Q: A lone tryptophan sits among methionines, leucines and arginines at a site on archaeal 50S ribosomal protein L15e. How does a 65-residue minibinder meet that surface?

The target is: MTSMYKMMQKLWRERPEALRSQLRKRMVAWRRMRAVERVEKPLRIDRARELGYKAKQGYVVALVRVRRGGFSKPRPRSGRRQKALGVVRHKVNVSMKEEAVQRFIKHFPNLKPLGAYPLAQDSLYRWYEVVAVDPSHPAVQAN

The starting binder is: DEEGMALFKIYVWLNLFEGFSEEDQERFMDLFLKIMKAIDEGNKRDLRKYTKEMEDFVDEVVENQ

Here is the predicted structure of the unmutated complex.
Amino acid sequence: MTSMYKMMQKLWRERPEALRSQLRKRMVAWRRMRAVERVEKPLRIDRARELGYKAKQGYVVALVRVRRGGFSKPRPRSGRRQKALGVVRHKVNVSMKEEAVQRFIKHFPNLKPLGAYPLAQDSLYRWYEVVAVDPSHPAVQAN
Amino acid sequence: DEEGMALFKIYVWLNLFEGFSEEDQERFMDLFLKIMKAIDEGNKRDLRKYTKEMEDFVDEVVENQ
Repeated sequence: MTSMYKMMQKLWRERPEALRSQLRKRMVAWRRMRAVERVEKPLRIDRARELGYKAKQGYVVALVRVRRGGFSKPRPRSGRRQKALGVVRHKVNVSMKEEAVQRFIKHFPNLKPLGAYPLAQDSLYRWYEVVAVDPSHPAVQAN
Repeated sequence: DEEGMALFKIYVWLNLFEGFSEEDQERFMDLFLKIMKAIDEGNKRDLRKYTKEMEDFVDEVVENQ
């Protein structure tokens, strides 16, 4: 089991061009999806398993996009908003991965996040998979 | 490009792997290793061959479930 997942992780490191081409095709569809979209199965099962994902009921995976750099927040016309630390600090204090997890939590407040990993990015967005579990689900409690 | 397609098919198949019987998991592992070897060697003929064999195998397993 773990040896196959390690081999797939090695290929991600060593064969980025082949994977980038396939991810580019998938990003066409992902741009049309919601910012947080539950998916039936993880794309990167190898990374999901490292976070504790199991292919059974009670485990949830979502595709979450986060805007990359160039913070394009709407600016008010008054000067008071240009000195608002919240706009400047929002991106500086929270990693893009943490932002993806926080967006996931807002959509699924009853689920316990296990972690996240990046899948792909374009000039505007980075897509993450966020993995979570419903701690009250009977299938999860039986473990 | 053939490598990328095979790799993403393997990810799809890996999602099904845990639901296979022990016998089918062993068969899956054998084909997986052949595909990995073909990728490592740059052997496009073997890559096409074993990717198709894996696809046919997985389709049969899923159909019989």

A: The binder's first helix reaches that tryptophan, target Trp12, through Tyr11, while its second helix lies along target Met4, Met7, Met8 and Leu11. Every structure and binding outcome here comes from computation, not experiment. Each trial makes substitutions in the best binder so far, the incumbent, and is judged against it.

Q: What impact do Asp1→Trp, Leu7→Val, Phe17→Trp and Met36→Leu together have on binding strength?

A: Predicted binding strength decreases sharply. In the incumbent, Leu7 rests on target Leu19, Phe17 on target Met1 and Met4, and Met36 on target Leu11, while Asp1 only grazes the surface. The variant cannot be placed reliably. The three packing residues stay hydrophobic, so shape may matter, but no single substitution can be blamed.

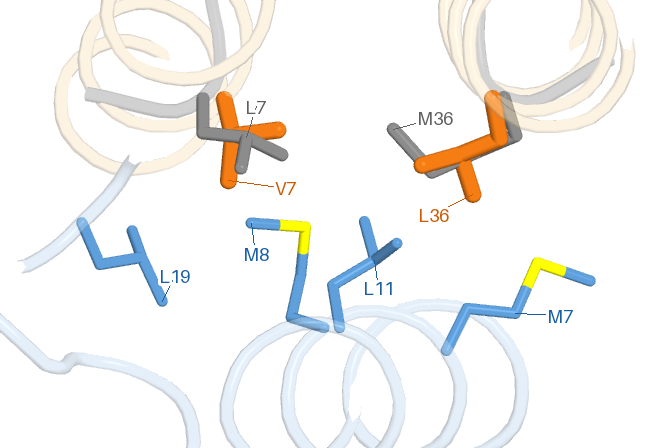
Leu7→Val and Met36→Leu overlaid on the earlier pose, with old side chains gray, new ones orange, and target Met7, Met8, Leu11 and Leu19 blue. Throughout, dashed lines are the polar contacts of just the one model drawn; the discussion ignores those that don't recur across predictions.

Q: After Tyr11→Thr, does the binder attach better?

A: No, it is predicted to attach less well. Tyr11 lies against target Met8, Trp12, Arg44 and Asp46, hydrogen bonding to Trp12 and Asp46. The variant has no dependable pose. Threonine keeps a hydroxyl but is probably too short to span these partners.

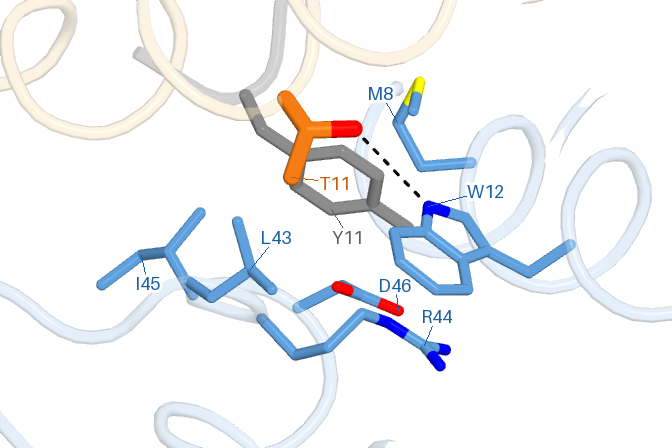
Tyr11→Thr beside target Met8, Trp12, Arg44 and Asp46.

Q: Do Phe8→His, Leu14→Tyr, Leu16→Phe and Met36→Arg reduce the binder's hold?

A: Yes, the modelled hold is greatly reduced, and its placement becomes uncertain. Phe8 normally nestles among target Leu19, Gln22, Leu23, Arg26 and Leu43. Leu14 meets target Met4, Tyr5 and Ile45, Met36 covers target Leu11, and Leu16 just brushes target Lys41. Adding polarity at three largely hydrophobic contacts plausibly hurts, though the effects cannot be separated.

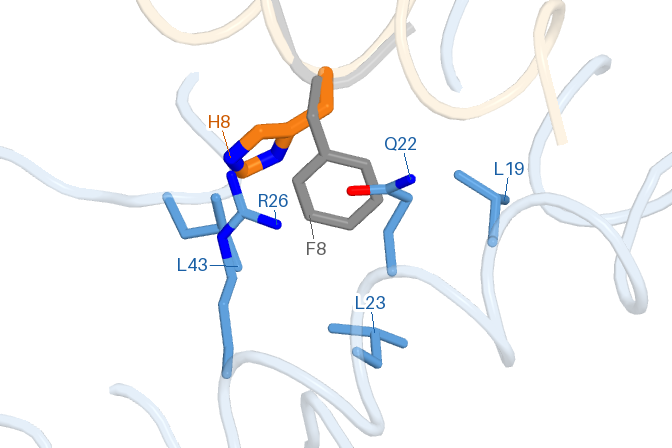
Phe8→His overlaid on the earlier pose, among target Leu19, Gln22, Leu23, Arg26 and Leu43.

Q: How does Tyr11→Glu alter the interaction?

A: The predicted interaction is severely diminished, with no trustworthy pose. Glutamate removes the ring that meets target Met8 and Trp12. It would also bring negative charge near target Asp46, which may add repulsion to the lost packing.

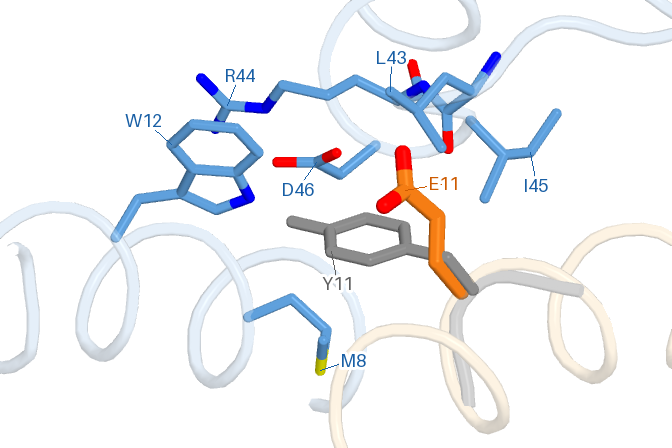
Tyr11→Glu overlaid on the earlier pose, near target Met8, Trp12 and Asp46.

Q: Does combining Leu7→Phe, Phe8→Ser, Leu14→Ile and Phe28→Trp raise binding?

A: It doesn't; it lowers predicted binding steeply and leaves the complex unresolved. Serine could hardly replace Phe8's broad contact. The other substitutions alter bulk or branching against target Leu19, Ile45 and Met4, so any of them might contribute.

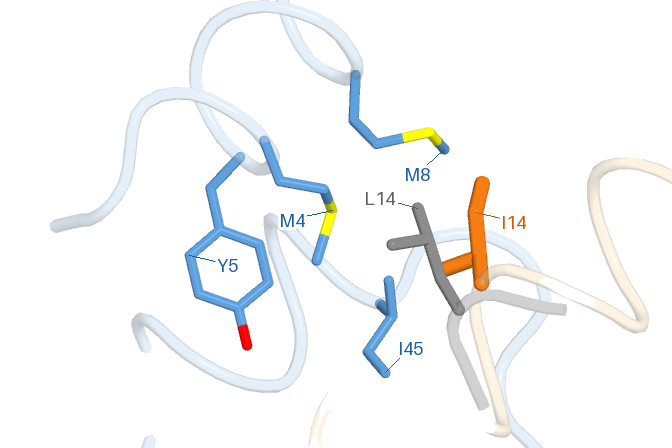
Leu14→Ile with target Met4, Tyr5, Met8 and Ile45.

Q: What does Phe32→Met do to binding strength?

A: Computed binding strength falls a long way. Phe32, on the binder's second helix, presses against target Met4, Met7 and Met8. The variant's contacts are uncertain, but greasiness alone seems insufficient. A flat, rigid ring probably supports these flexible methionines better than another methionine can.

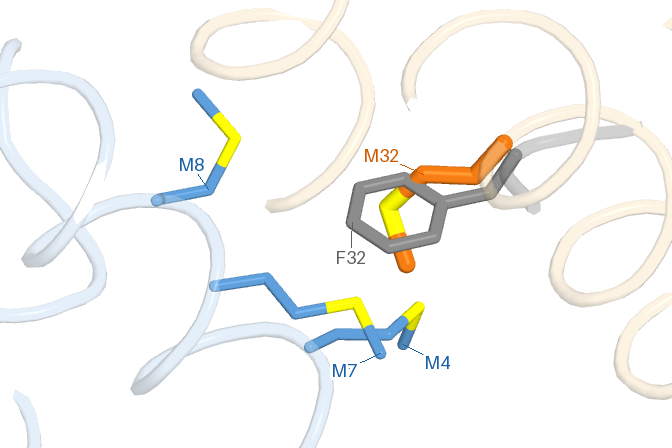
Phe32→Met overlaid on the earlier pose, against target Met4, Met7 and Met8.

Q: With Glu3→Asp, Leu7→Lys, Phe8→Arg and Asn15→Gly, does the binder attach better?

A: No, it is expected to attach far less well, and no clear pose emerges. Two hydrophobic residues on target Leu19 become positive in an arginine-rich neighbourhood. Also at risk are Glu3's salt bridge to target Arg15 and Asn15's hydrogen bond to the backbone of target Pro42. Their shares of the loss are unknown.

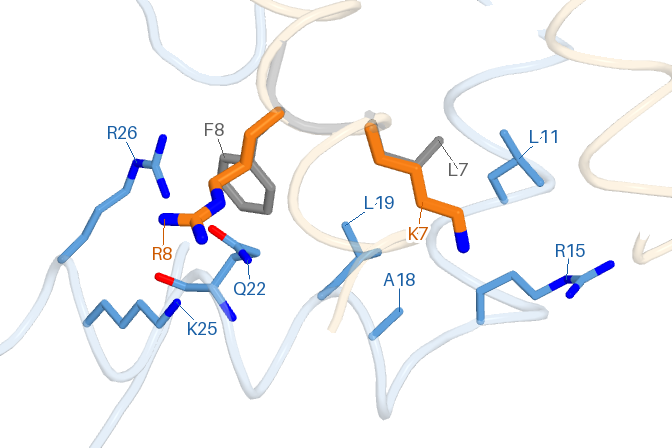
Phe8→Arg and Leu7→Lys overlaid on the earlier pose, near target Arg15, Leu19, Gln22 and Arg26.

Q: Do Gly4→Asp, Met5→Leu, Leu16→Asp and Leu33→Val loosen the hold?

A: Yes, the predicted hold is much weaker. Gly4 and Leu16 scarcely reach the target, whereas Met5 leans on target Gln22 and Leu33 on target Met7. Aspartate and valine are relatively poor helix formers, and valine has less reach, but without a credible pose the cause stays open.

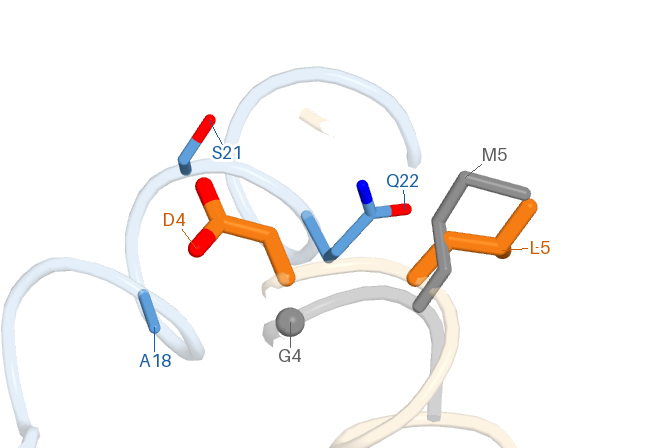
Gly4→Asp and Met5→Leu beside target Ala18, Ser21 and Gln22.

Q: How do Leu7→Ala, Leu14→Glu, Glu18→Ala and Ile39→Leu change the interaction?

A: The modelled interaction is greatly diminished, with no settled arrangement. The alanines trim the side chain facing target Leu19 and remove the charge paired with target Arg49, while glutamate would face hydrophobic target Met4 and Ile45. Each could matter. Ile39 bonds to target Arg15 through its backbone, which leucine could in principle still do.

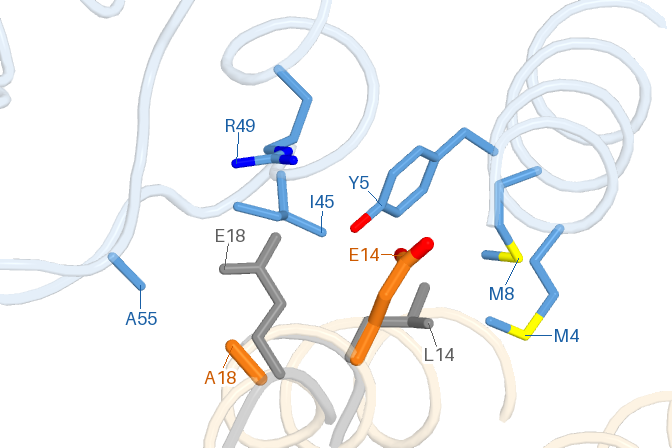
Leu14→Glu and Glu18→Ala overlaid on the earlier pose, with target Met4, Tyr5, Ile45 and Arg49.

Q: Does Asn15→Asp raise binding?

A: It doesn't; predicted binding drops heavily, and the pose is unreliable. Asn15 touches target Lys41 and hydrogen bonds to the backbone of target Pro42. Aspartate might seem a good partner for lysine, but it cannot donate a hydrogen bond to a carbonyl, which probably matters more.

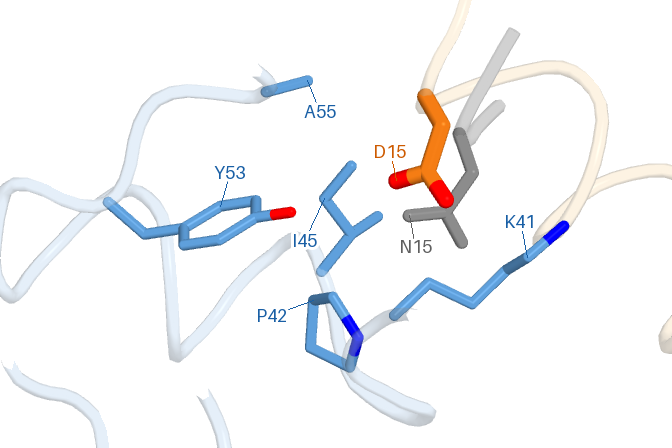
Asn15→Asp near target Lys41, Pro42 and Ile45.

Q: What is the impact of Tyr11→Ala?

A: Expected binding strength decreases greatly, without a convincing pose. A methyl group cannot fill the tyrosine's space between target Met8, Trp12, Arg44 and Asp46. Since alanine adds no charge, losing the packing and hydrogen bonds appears damaging enough.

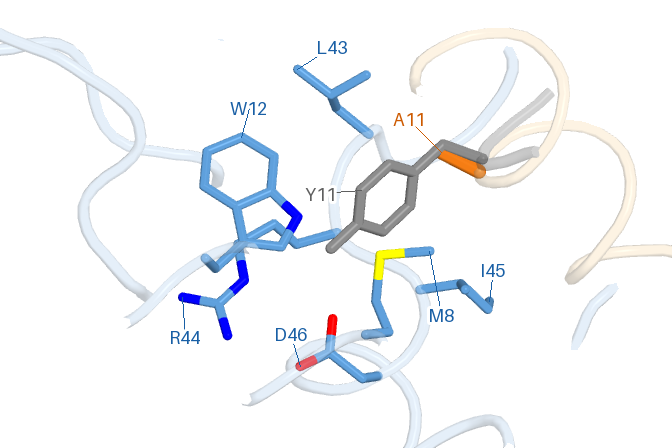
Tyr11→Ala among target Met8, Trp12, Arg44 and Asp46.

Q: Does the binder attach better after Glu3→Trp?

A: No, it is predicted to attach less well. Glu3 lies against target Arg15 and Ala18 and forms a salt bridge with the arginine, whereas tryptophan only skims both. Binder Leu14 gains contact with target Met8, and binder Ile39 with target Leu11, apparently without compensating. The starting design remains the incumbent.

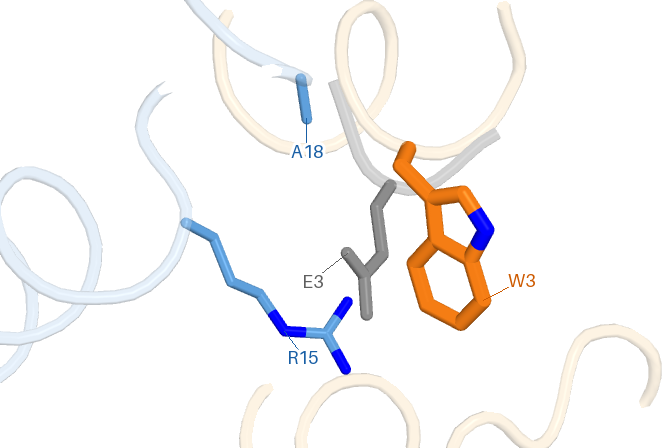
Glu3→Trp beside target Arg15 and Ala18.

Q: Does Leu33→Trp reduce the hold?

A: No, the predicted hold becomes much firmer. Leucine reaches only target Met7, but tryptophan spreads over target Ser3, Met4 and Met7, and binder Met36 now meets that Met7 too. The broad indole likely extends the aromatic cover that neighbouring Phe32 gives the methionine patch. This design becomes the incumbent, carrying Trp33 forward.

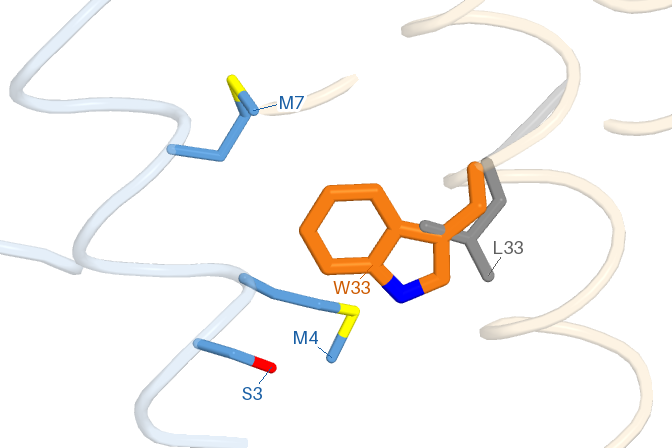
Leu33→Trp with target Ser3, Met4 and Met7.

Q: How does Tyr11→Met alter the interaction?

A: The computed interaction is strongly diminished, and the binder's position is in doubt. In this incumbent, Tyr11 still contacts target Met8, Trp12, Arg44 and Asp46, though without its earlier hydrogen bonds. With threonine, glutamate, alanine and methionine all falling short, the ring's shape looks important.

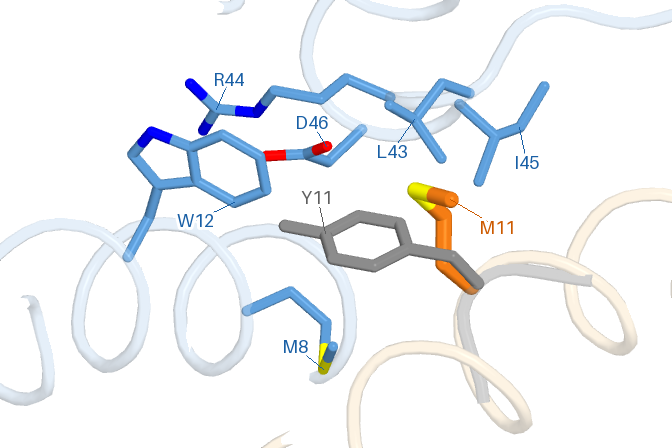
Tyr11→Met overlaid on the earlier pose, beside target Met8, Trp12, Arg44 and Asp46.

Q: Do Glu3→Gly, Gly4→Ser, Phe32→Val and Ile39→Val raise binding?

A: They don't; predicted binding is far lower, with no reliable pose. The set removes the salt bridge to target Arg15 and the ring on target Met4, Met7 and Met8, echoing the single substitutions at binder positions 3 and 32. Gly4 and Ile39 make only glancing contact in the incumbent, but their replacements may also contribute.

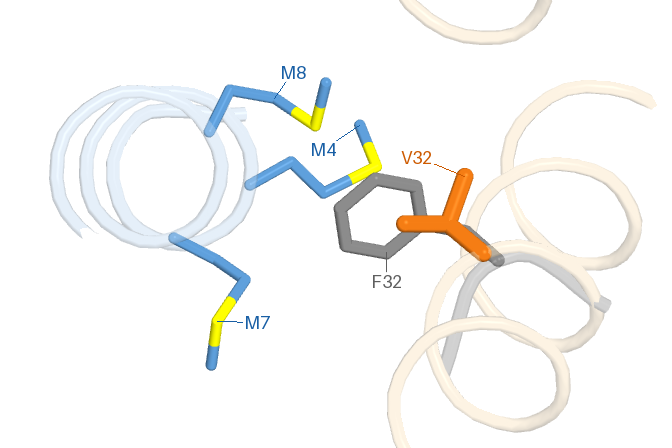
Phe32→Val overlaid on the earlier pose, facing target Met4, Met7 and Met8.

Q: How does Phe17→Asp affect binding strength?

A: Modelled binding strength decreases sharply. Phe17 covers target Met1 and Met4, and the variant cannot be docked with confidence. A short, charged side chain that prefers water is presumably a poor match for those methionines.

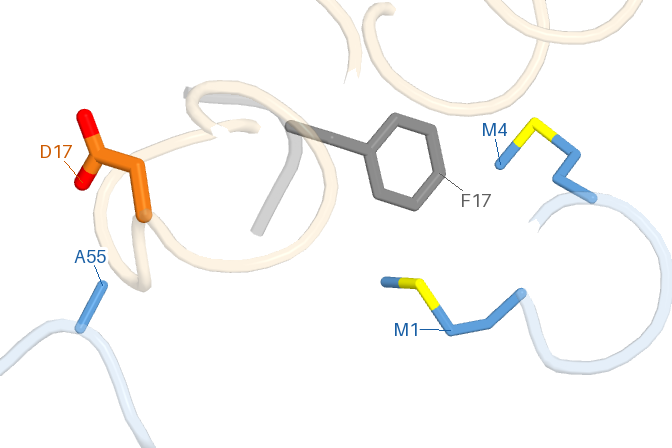
Phe17→Asp overlaid on the earlier pose, near target Met1, Met4 and Ala55.

Q: After Gly4→Leu, Asn15→Asp, Glu18→Pro and Trp33→Leu, does the binder attach better?

A: No, predicted attachment is far poorer, and the pose is uncertain. This undoes the tryptophan over target Ser3, Met4 and Met7 and again removes the hydrogen bond donor facing target Pro42. Proline forfeits the salt bridge to target Arg49 and may distort the helix, while leucine adds bulk near target Ala18. Several effects probably combine.

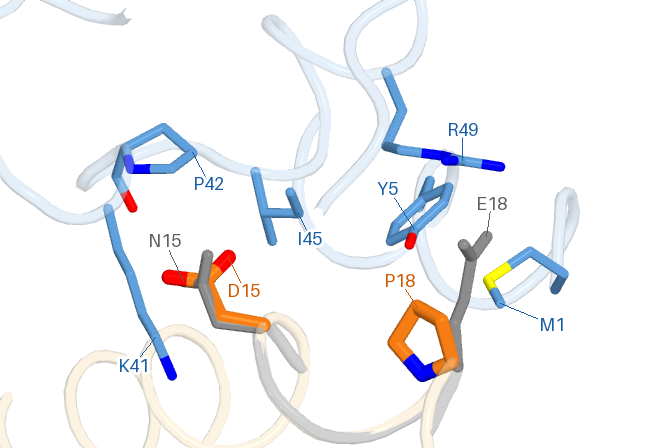
Asn15→Asp and Glu18→Pro overlaid on the earlier pose, with target Lys41, Pro42 and Arg49.

Q: Do Phe8→Tyr, Asp30→Glu, Arg45→Glu and Lys49→Arg weaken the hold?

A: No, the predicted hold becomes firmer, and all four pass into the new incumbent. Tyr8 keeps contact with target Gln22, Arg26 and Leu43 and adds a hydrogen bond to Arg26, while giving up target Trp12, Leu19 and Leu23. Binder Tyr11 gains target Leu43, Ile39 gains target Arg15, and Leu7 loses target Leu11. Binder positions 30, 45 and 49 have no consistent target contact before or after. The new hydroxyl is a plausible explanation, but no trial isolates it.

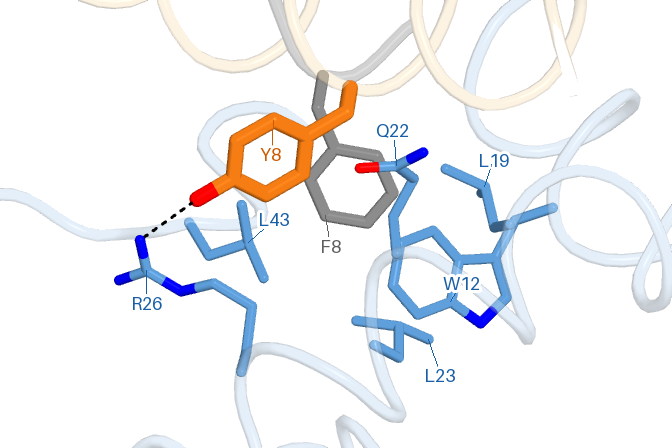
Phe8→Tyr among target Trp12, Leu19, Gln22, Leu23, Arg26 and Leu43.

Q: Which design is best overall?

A: This incumbent, predicted to bind far better than the start. It carries Phe8→Tyr, Asp30→Glu, Leu33→Trp, Arg45→Glu and Lys49→Arg. Its interface is modelled with confidence, and Tyr11 now hydrogen bonds to the backbone of target Met8.

Its sequence is: DEEGMALYKIYVWLNLFEGFSEEDQERFMELFWKIMKAIDEGNKEDLRRYTKEMEDFVDEVVENQ

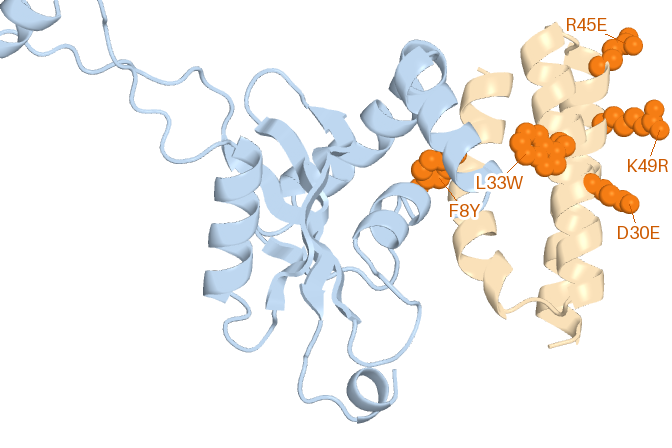
The whole final complex, with the target pale blue, the binder pale orange and side chains that differ from the start as orange spheres.

Q: What does this target want from a binder?

A: The predictions favor aromatic cover for the target's methionines, from binder Phe17, Phe32 and Trp33, along with Tyr11 beside target Trp12. They also favor matched polar partners: binder Asn15 donating to the backbone of target Pro42, and Glu3 pairing with target Arg15. Evidence from grouped substitutions is less direct, but supports leucines at binder positions 7 and 14, methionine at 36, tyrosine at 8 beside target Arg26, and glutamate at 18 opposite target Arg49.

They disfavor removing the rings at binder positions 11, 17 and 32, putting charge on hydrophobic contacts, and turning Asn15 into an acid. Added bulk seems to need a surface to lie on: tryptophan is favored at binder position 33, where it spreads across the target helix, and disfavored at position 3, where it displaces a salt bridge.